Engineer: The target is a nucleotidyltransferase domain-containing protein from Cohnella: MGTQVDFLVERCKAFAVILFGSAVKGQLRVDSDVDIAFLAHGQMSAYDRFMEAQRLSDLLKRDADLIDFSETSTVMQAQIVTTGKLLYDSEPSNRQKAFMVALKSYALLNEERAEIVKAFEKGPGG

The starting binder is a nanobody: DVQLQASGGGSVQAGGSLRLSCVASQNLLSFQYVGWYRQVPGSQRERVALINKNKPVYAGSVEGRFTISRDNAKNSIYLQMNNLKPEDSAVYYCRAKTLDSYWGQGTQVTVSS

Predicted structure:
């Protein structure tokens, strides 16, 4: 439904909206949380996001979380990109750039971890 | 799988204090955020307080009276509730968030006038 998209566009100035988490992986149960990530050009304070998540939860009549994509961890960004469902995209170039930056950052993180793991595996015991 | 065990609820007179505790089965730093919610029968669960690392956020109705904190060494999340009011009566749930949500079983808080 477009209700959550309309809410995010109007109140959070979102140019992209992604559904993720349990709602995407499995069937959304009546009592399941709704996890929504958005991209916007401005910044929203943690307090404002907290309050908007409550308003959205009231609207959907289920617990909803709002994640500002640019402010979450590299690991979370990669999970949203690879497993999420894109519900709205009014700026495909900006959205694609943000997704590519997230995936590049995740790849770099994995390369750094791989070097540490390789060094440990080649330790004196080896 | 993450398990959360909440405790510390009870009955108290208005103006009193309670401290809720929640013990997680794994390191708190592995979560996007942790927090406390509350629910009155017949109503939707509402957000009370969240903490991301050391940056807390509170609902307006509890700001200045409640304090969320965590002890990473004990994998524990706390909610210090001061100057309690009858409208604070609810079942309080702790929550830990990754891609999925994990909820504690809840602990009853009852504030009498």
């Amino acid at each position: 439904m477009g209700t959550q998209v309309d809410f995010l566009v109007e109140r959070c100035k979102a140019f992209a909206v992604i559904l993720f988490g349990s709602a995407v992986k499995g069937q959304l149960r009546v009592d399941s949380d709704v996890d929504i990530a958005f991209l916007a050009h401005g910044q929203m304070s943690a307090y404002d996001r907290f309050m908007e998540a409550q308003r959205l939860s009231d609207l959907l009549k289920r617990d909803a979380d709002l994640i500002d994509f640019s402010e979450t961890s590299t690991v979370m960004q990669a999970q949203i990109v690879t497993t999420g469902k894109l519900l709205y995209d009014s700026e495909p170039s900006n959205r694609q750039k943000a997704f590519m930056v997230a995936l590049k950052s995740y790849a770099l993180l994995n390369e750094e971890r791989a070097e540490i793991v390789k060094a440990f595996e080649k330790g004196p015991g080896g | 799988d993450v398990q959360l065990q909440a405790s510390g609820g009870g009955s108290v007179q208005a103006g009193g204090s309670l401290r809720l505790s929640c013990v997680a089965s794994q390191n708190l730093l592995s979560f996007q955020y942790v927090g406390w919610y509350r629910q009155v029968p017949g109503s939707q669960r509402e957000r009370v307080a969240l903490i991301n690392k050391n940056k807390p956020v509170y609902a307006g109705s509890v700001e200045g009276r409640f304090t969320i904190s965590r002890d990473n060494a004990k994998n524990s999340i706390y909610l210090q509730m001061n100057n309690l009011k009858p409208e604070d009566s609810a079942v309080y749930y702790c929550r830990a968030k990754t891609l999925d949500s994990y909820w504690g079983q809840g602990t009853q808080v009852t504030v009498s006038s």

How does it sit?

Analyst: All structures and outcomes here are computed predictions, not measurements. Numbering runs sequentially along each chain, without an antibody scheme. The binder's Arg47, Arg95 and Lys97 form salt bridges with an acidic patch of target Asp33, Asp35, Asp63 and Asp65. In CDR2, Leu50 and Val57 lie against the target helix carrying Phe50, while CDR1 hydrogen-bonds to target Thr72 and Asp65.

Engineer: What does Leu99→Phe do in the binder's CDR3?

Analyst: Leu99 rests against target Phe20, Met76 and Gln79. With phenylalanine, predicted binding is much stronger, and this mutant becomes the baseline. The ring touches target Phe20, Gly21, Gln79 and Ile80, and probably fills this largely hydrophobic site more completely.

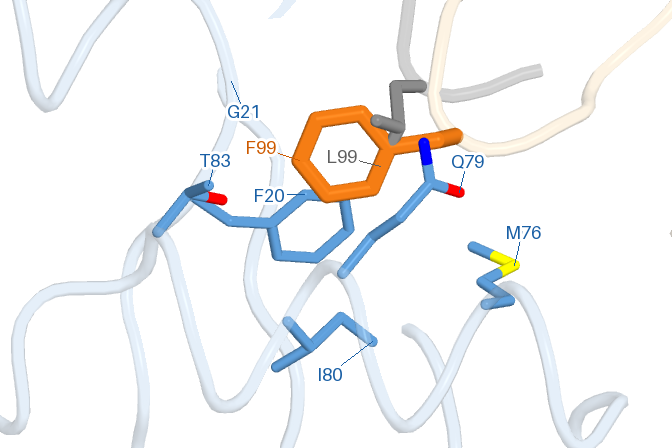
Leu99→Phe near target Phe20, Gln79 and Ile80, with the old side chain gray, the new one orange and target residues blue. In every panel, a dashed line is a polar contact in that particular model; the description keeps to bonds found in a majority of the models.

Engineer: And Ser101→Lys, in the same loop?

Analyst: Ser101 hydrogen-bonds to target Asp33. The replacement is predicted to impair binding, so serine stays. Lysine forms salt bridges with target Asp33 and Asp35, but binder Tyr33, Gln44 and Arg45 lose packing contacts. Its length may unsettle its neighbors despite the complementary charge.

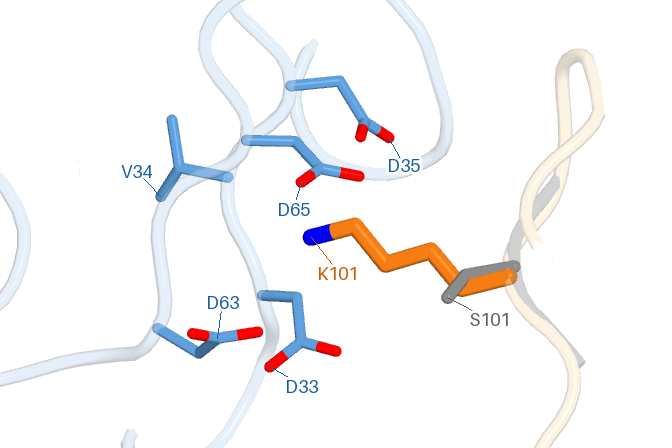
Ser101→Lys beside target Asp33, Asp35 and Asp65.

Engineer: What about Gln32→Glu in CDR1?

Analyst: In the baseline, Gln32 leans on target Thr72 and Met76. This mutant is expected to be a stronger binder and is carried forward. Glutamate keeps the Met76 contact and hydrogen-bonds to target Thr72 and Ser73, which plausibly suit a carboxylate's two acceptor oxygens.

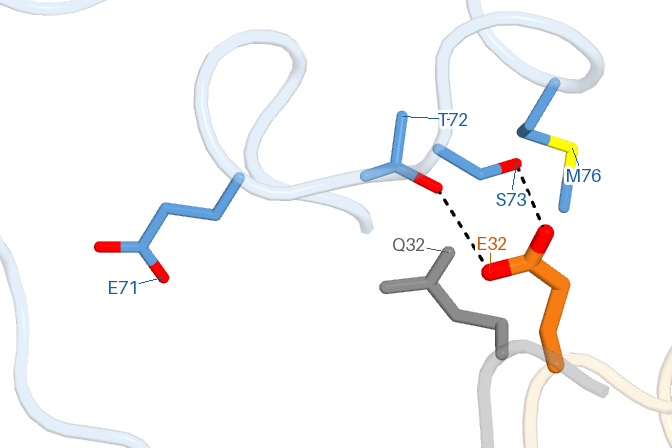
Gln32→Glu with target Thr72, Ser73 and Met76.

Engineer: How does Val57→Tyr/Phe99→Leu fare?

Analyst: Val57 touches target Ala46, Tyr47 and Phe50, while Phe99 now contacts target Phe20, Gly21, Met76, Gln79 and Ile80. The pair is predicted to bind much worse and is dropped. Tyrosine reaches only Ala46, and leucine loses Gly21 and Ile80. Undoing the earlier gain at position 99 probably contributes, but tyrosine's share is unknown.

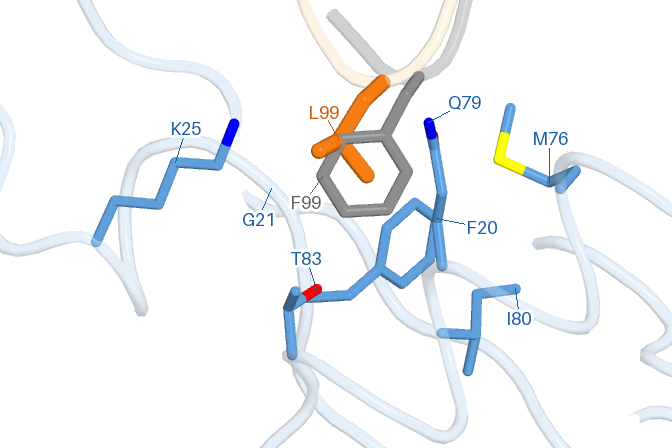
Phe99→Leu amid target Phe20, Gly21, Met76 and Ile80.

Engineer: And Leu50→Ile/Phe99→Asp?

Analyst: Binder Leu50 lies against target Phe50, and Phe99 occupies the site around target Phe20. Predicted binding is far weaker, so the baseline stands. Isoleucine still meets Phe50, whereas aspartate retains only target Met76 and Gln79. A short, charged group in a hydrophobic site is a likely cost, although neither replacement is isolated.

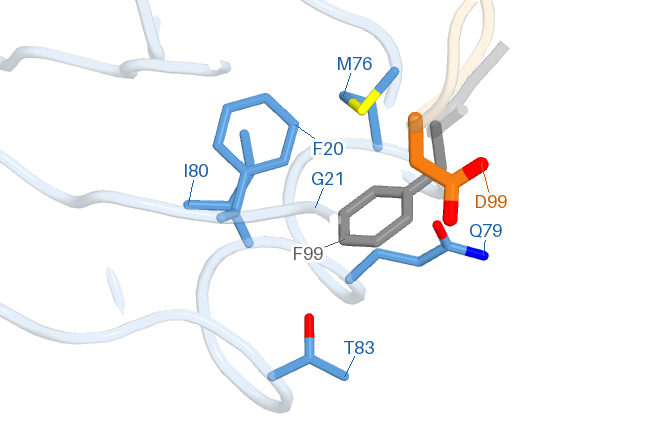
Phe99→Asp near target Phe20, Met76 and Gln79.

Engineer: What happens with Phe99→Arg alone?

Analyst: This removes the ring lying between target Phe20 and Ile80. The mutant is expected to be a much weaker binder and is set aside. Its position on the target is too uncertain to read contacts from, but the site seems to favor an aromatic ring over a charge.

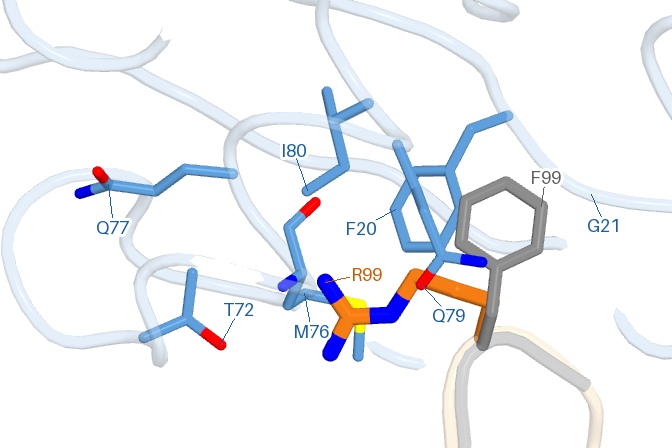
Phe99→Arg laid onto the baseline's pose, near target Phe20, Met76 and Ile80.

Engineer: What about Val57→Asn in CDR2?

Analyst: Valine spans target Ala46, Tyr47 and Phe50. Asparagine is predicted to impair binding and is not kept. It touches only Phe50, suggesting that a polar amide covers this nonpolar helix face poorly.

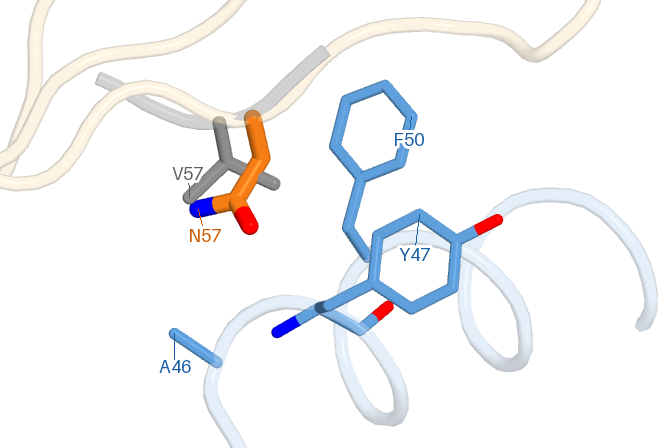
Val57→Asn against target Ala46, Tyr47 and Phe50.

Engineer: How does Glu32→Trp compare with the baseline?

Analyst: Glu32 hydrogen-bonds to target Thr72 and Ser73 and touches Met76. With tryptophan, predicted binding is much weaker, so glutamate remains. Only the Met76 contact survives. Losing both hydrogen bonds probably hurts, and the bulky ring may be hard to accommodate.

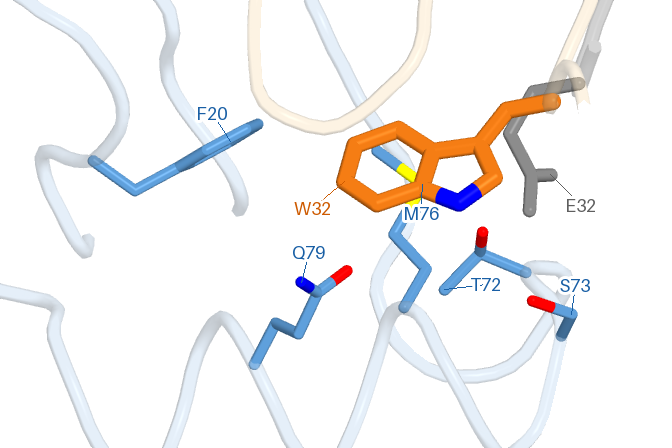
Glu32→Trp beside target Thr72, Ser73 and Met76.

Engineer: And Leu50→Ser?

Analyst: The leucine's partner is target Phe50. Predicted binding is about the same, and the baseline keeps leucine. Serine still touches that ring, so a large hydrophobic side chain appears unnecessary here.

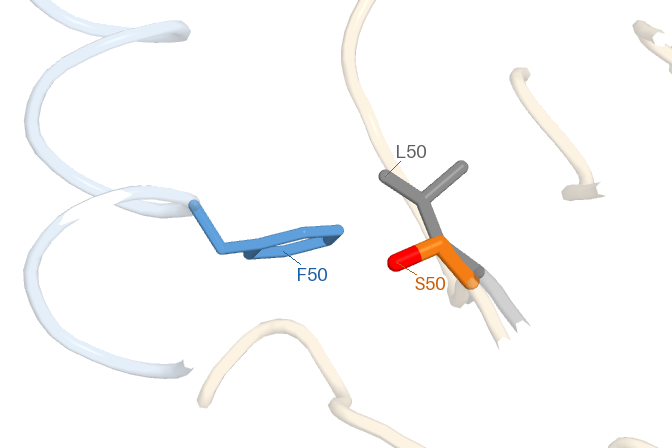
Binder Leu50→Ser next to target Phe50.

Engineer: What does Glu32→Met do?

Analyst: It replaces the carboxylate bonded to target Thr72 and Ser73. The mutant is predicted to bind worse and is dropped. Methionine settles against target Ile67 instead, and that nonpolar contact apparently cannot make up for the hydrogen bonds.

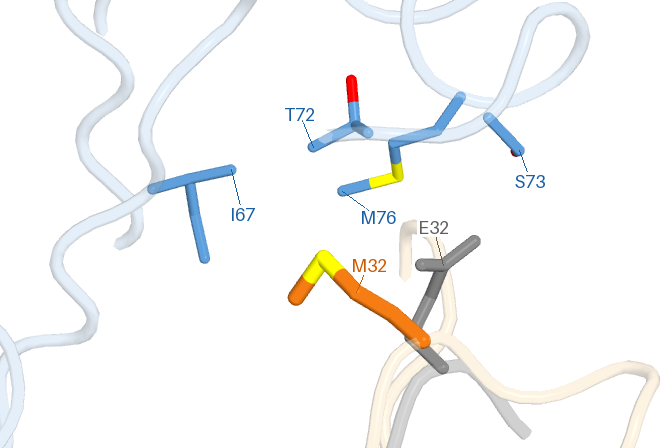
Glu32→Met with target Ile67, Thr72 and Ser73.

Engineer: What about Tyr33→Arg/Ser101→Glu?

Analyst: Binder Tyr33, in CDR1, rests on and hydrogen-bonds to target Asp65, and Ser101 does the same with target Asp33. Together the replacements are predicted to impair binding severely, and neither is kept. No reliable bound arrangement emerges. Glutamate may be repelled by the acidic patch, or the tyrosine may be missed, but these effects cannot be separated.

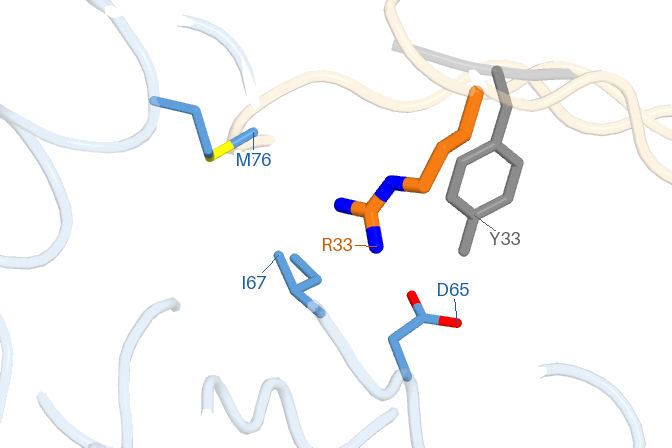
Tyr33→Arg near target Asp65, Ile67 and Met76.

Engineer: And Ser101→Thr?

Analyst: Serine makes that hydrogen bond to target Asp33. With threonine, predicted binding is essentially unchanged, so the baseline holds. Threonine preserves both the bond and the packing, which suggests that either small hydroxyl side chain serves.

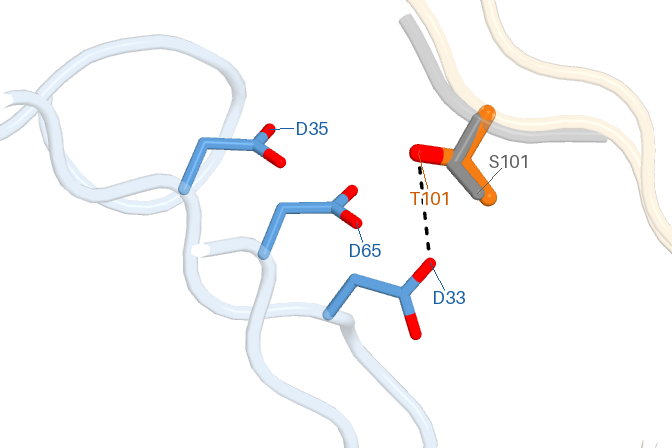
Ser101→Thr beside target Asp33, Asp35 and Asp65.

Engineer: How does Arg95→Ile fare in CDR3?

Analyst: Arg95 forms salt bridges with target Asp33 and Asp65. The mutant is expected to be a weaker binder, and arginine stays. Isoleucine finds no lasting partner on the target, so the lost charge pairing is the likely cause.

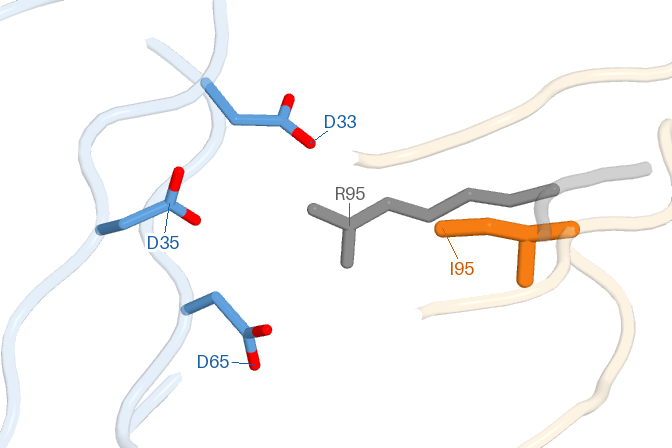
Arg95→Ile with target Asp33, Asp35 and Asp65.

Engineer: What about Ala59→Ile in CDR2?

Analyst: Ala59 sits against target Phe50 in the baseline. Predicted binding is weaker with isoleucine, which is not adopted. Although larger, it only grazes Phe50, perhaps because its branched shape fits poorly there.

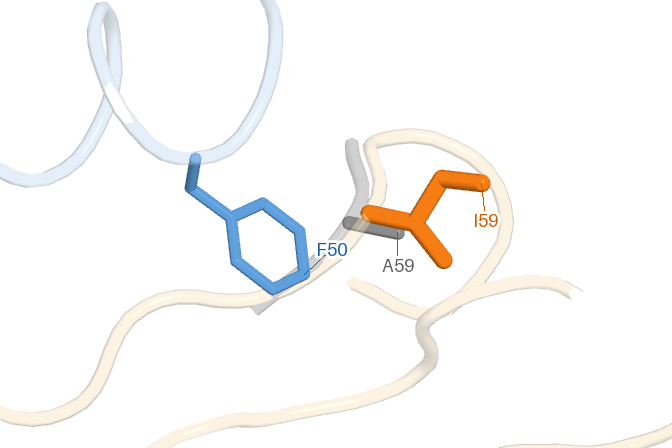
Ala59→Ile next to target Phe50.

Engineer: And Asn52→Glu/Val57→Leu, also in CDR2?

Analyst: Asn52 has no consistent target contact, while Val57 covers target Ala46, Tyr47 and Phe50. The pair is predicted to improve binding and becomes the baseline. Glu52 forms a salt bridge with target Arg49, Leu57 keeps valine's partners, and binder Lys53 gains a hydrogen bond to the backbone of target Glu71. The new charge pair, a snugger leucine or both could be responsible.

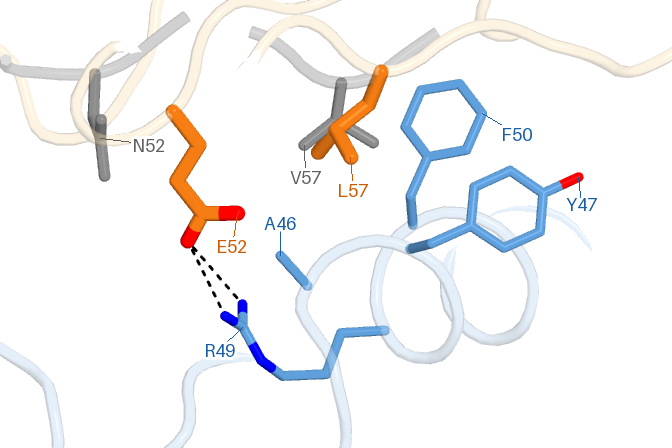
Asn52→Glu/Val57→Leu against target Ala46, Tyr47, Arg49 and Phe50.

Engineer: What does Glu32→Ala do on that baseline?

Analyst: Glu32 still hydrogen-bonds to target Thr72 and Ser73. The alanine mutant is predicted to bind worse, so glutamate is retained. Alanine makes no persistent contact, presumably because a methyl group has neither the reach nor the polar atoms.

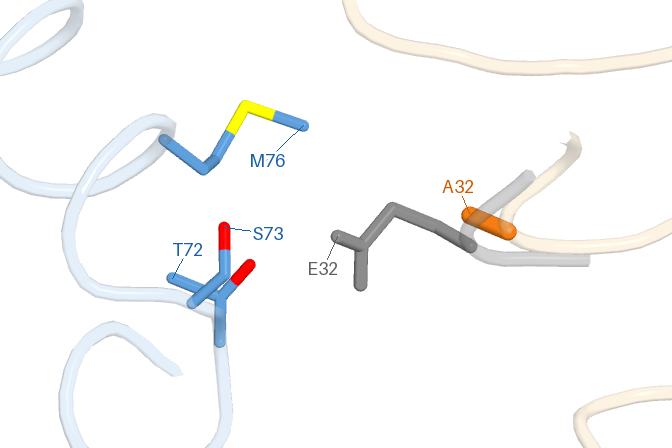
Glu32→Ala near target Thr72, Ser73 and Met76.

Engineer: Which design comes out best overall?

Analyst: The one carrying Gln32→Glu/Asn52→Glu/Val57→Leu/Leu99→Phe, which is predicted to bind much better than the start and has a confidently modelled interface.

Its sequence is: DVQLQASGGGSVQAGGSLRLSCVASQNLLSFEYVGWYRQVPGSQRERVALIEKNKPLYAGSVEGRFTISRDNAKNSIYLQMNNLKPEDSAVYYCRAKTFDSYWGQGTQVTVSS

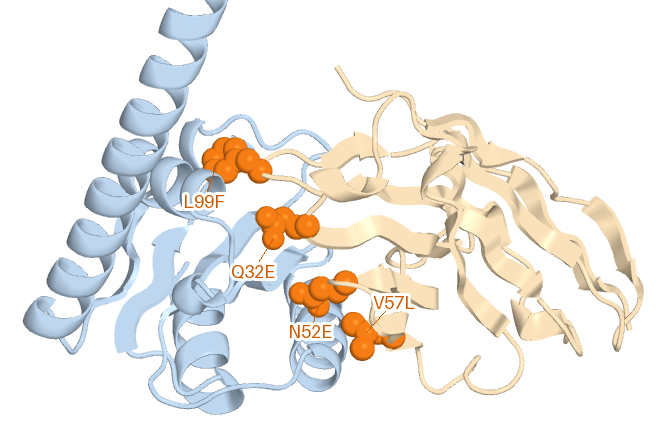
The whole final complex, with the target pale blue, the binder pale orange and the side chains that differ from the start as orange spheres.

Engineer: So what does this target want from a binder?

Analyst: The predictions favor phenylalanine at binder position 99, filling the site around target Phe20 and Ile80, and glutamate at 32, accepting hydrogen bonds from target Thr72 and Ser73. Facing the acidic patch, they favor arginine at 95 and a small hydroxyl side chain at 101. Binder Tyr33, Arg47 and Lys97 also engage that patch, though no mutant isolates their contributions. Along the target's Phe50 helix, the preference is for an aliphatic residue at 57, with Leu57 and Glu52 favored as a pair, while binder position 50 tolerates serine.

The predictions argue against leucine or a charged residue at 99, nonpolar residues at 32, asparagine at 57 and isoleucine at 59 or 95. They also disfavor lysine at 101, even though it adds salt bridges to the acidic patch.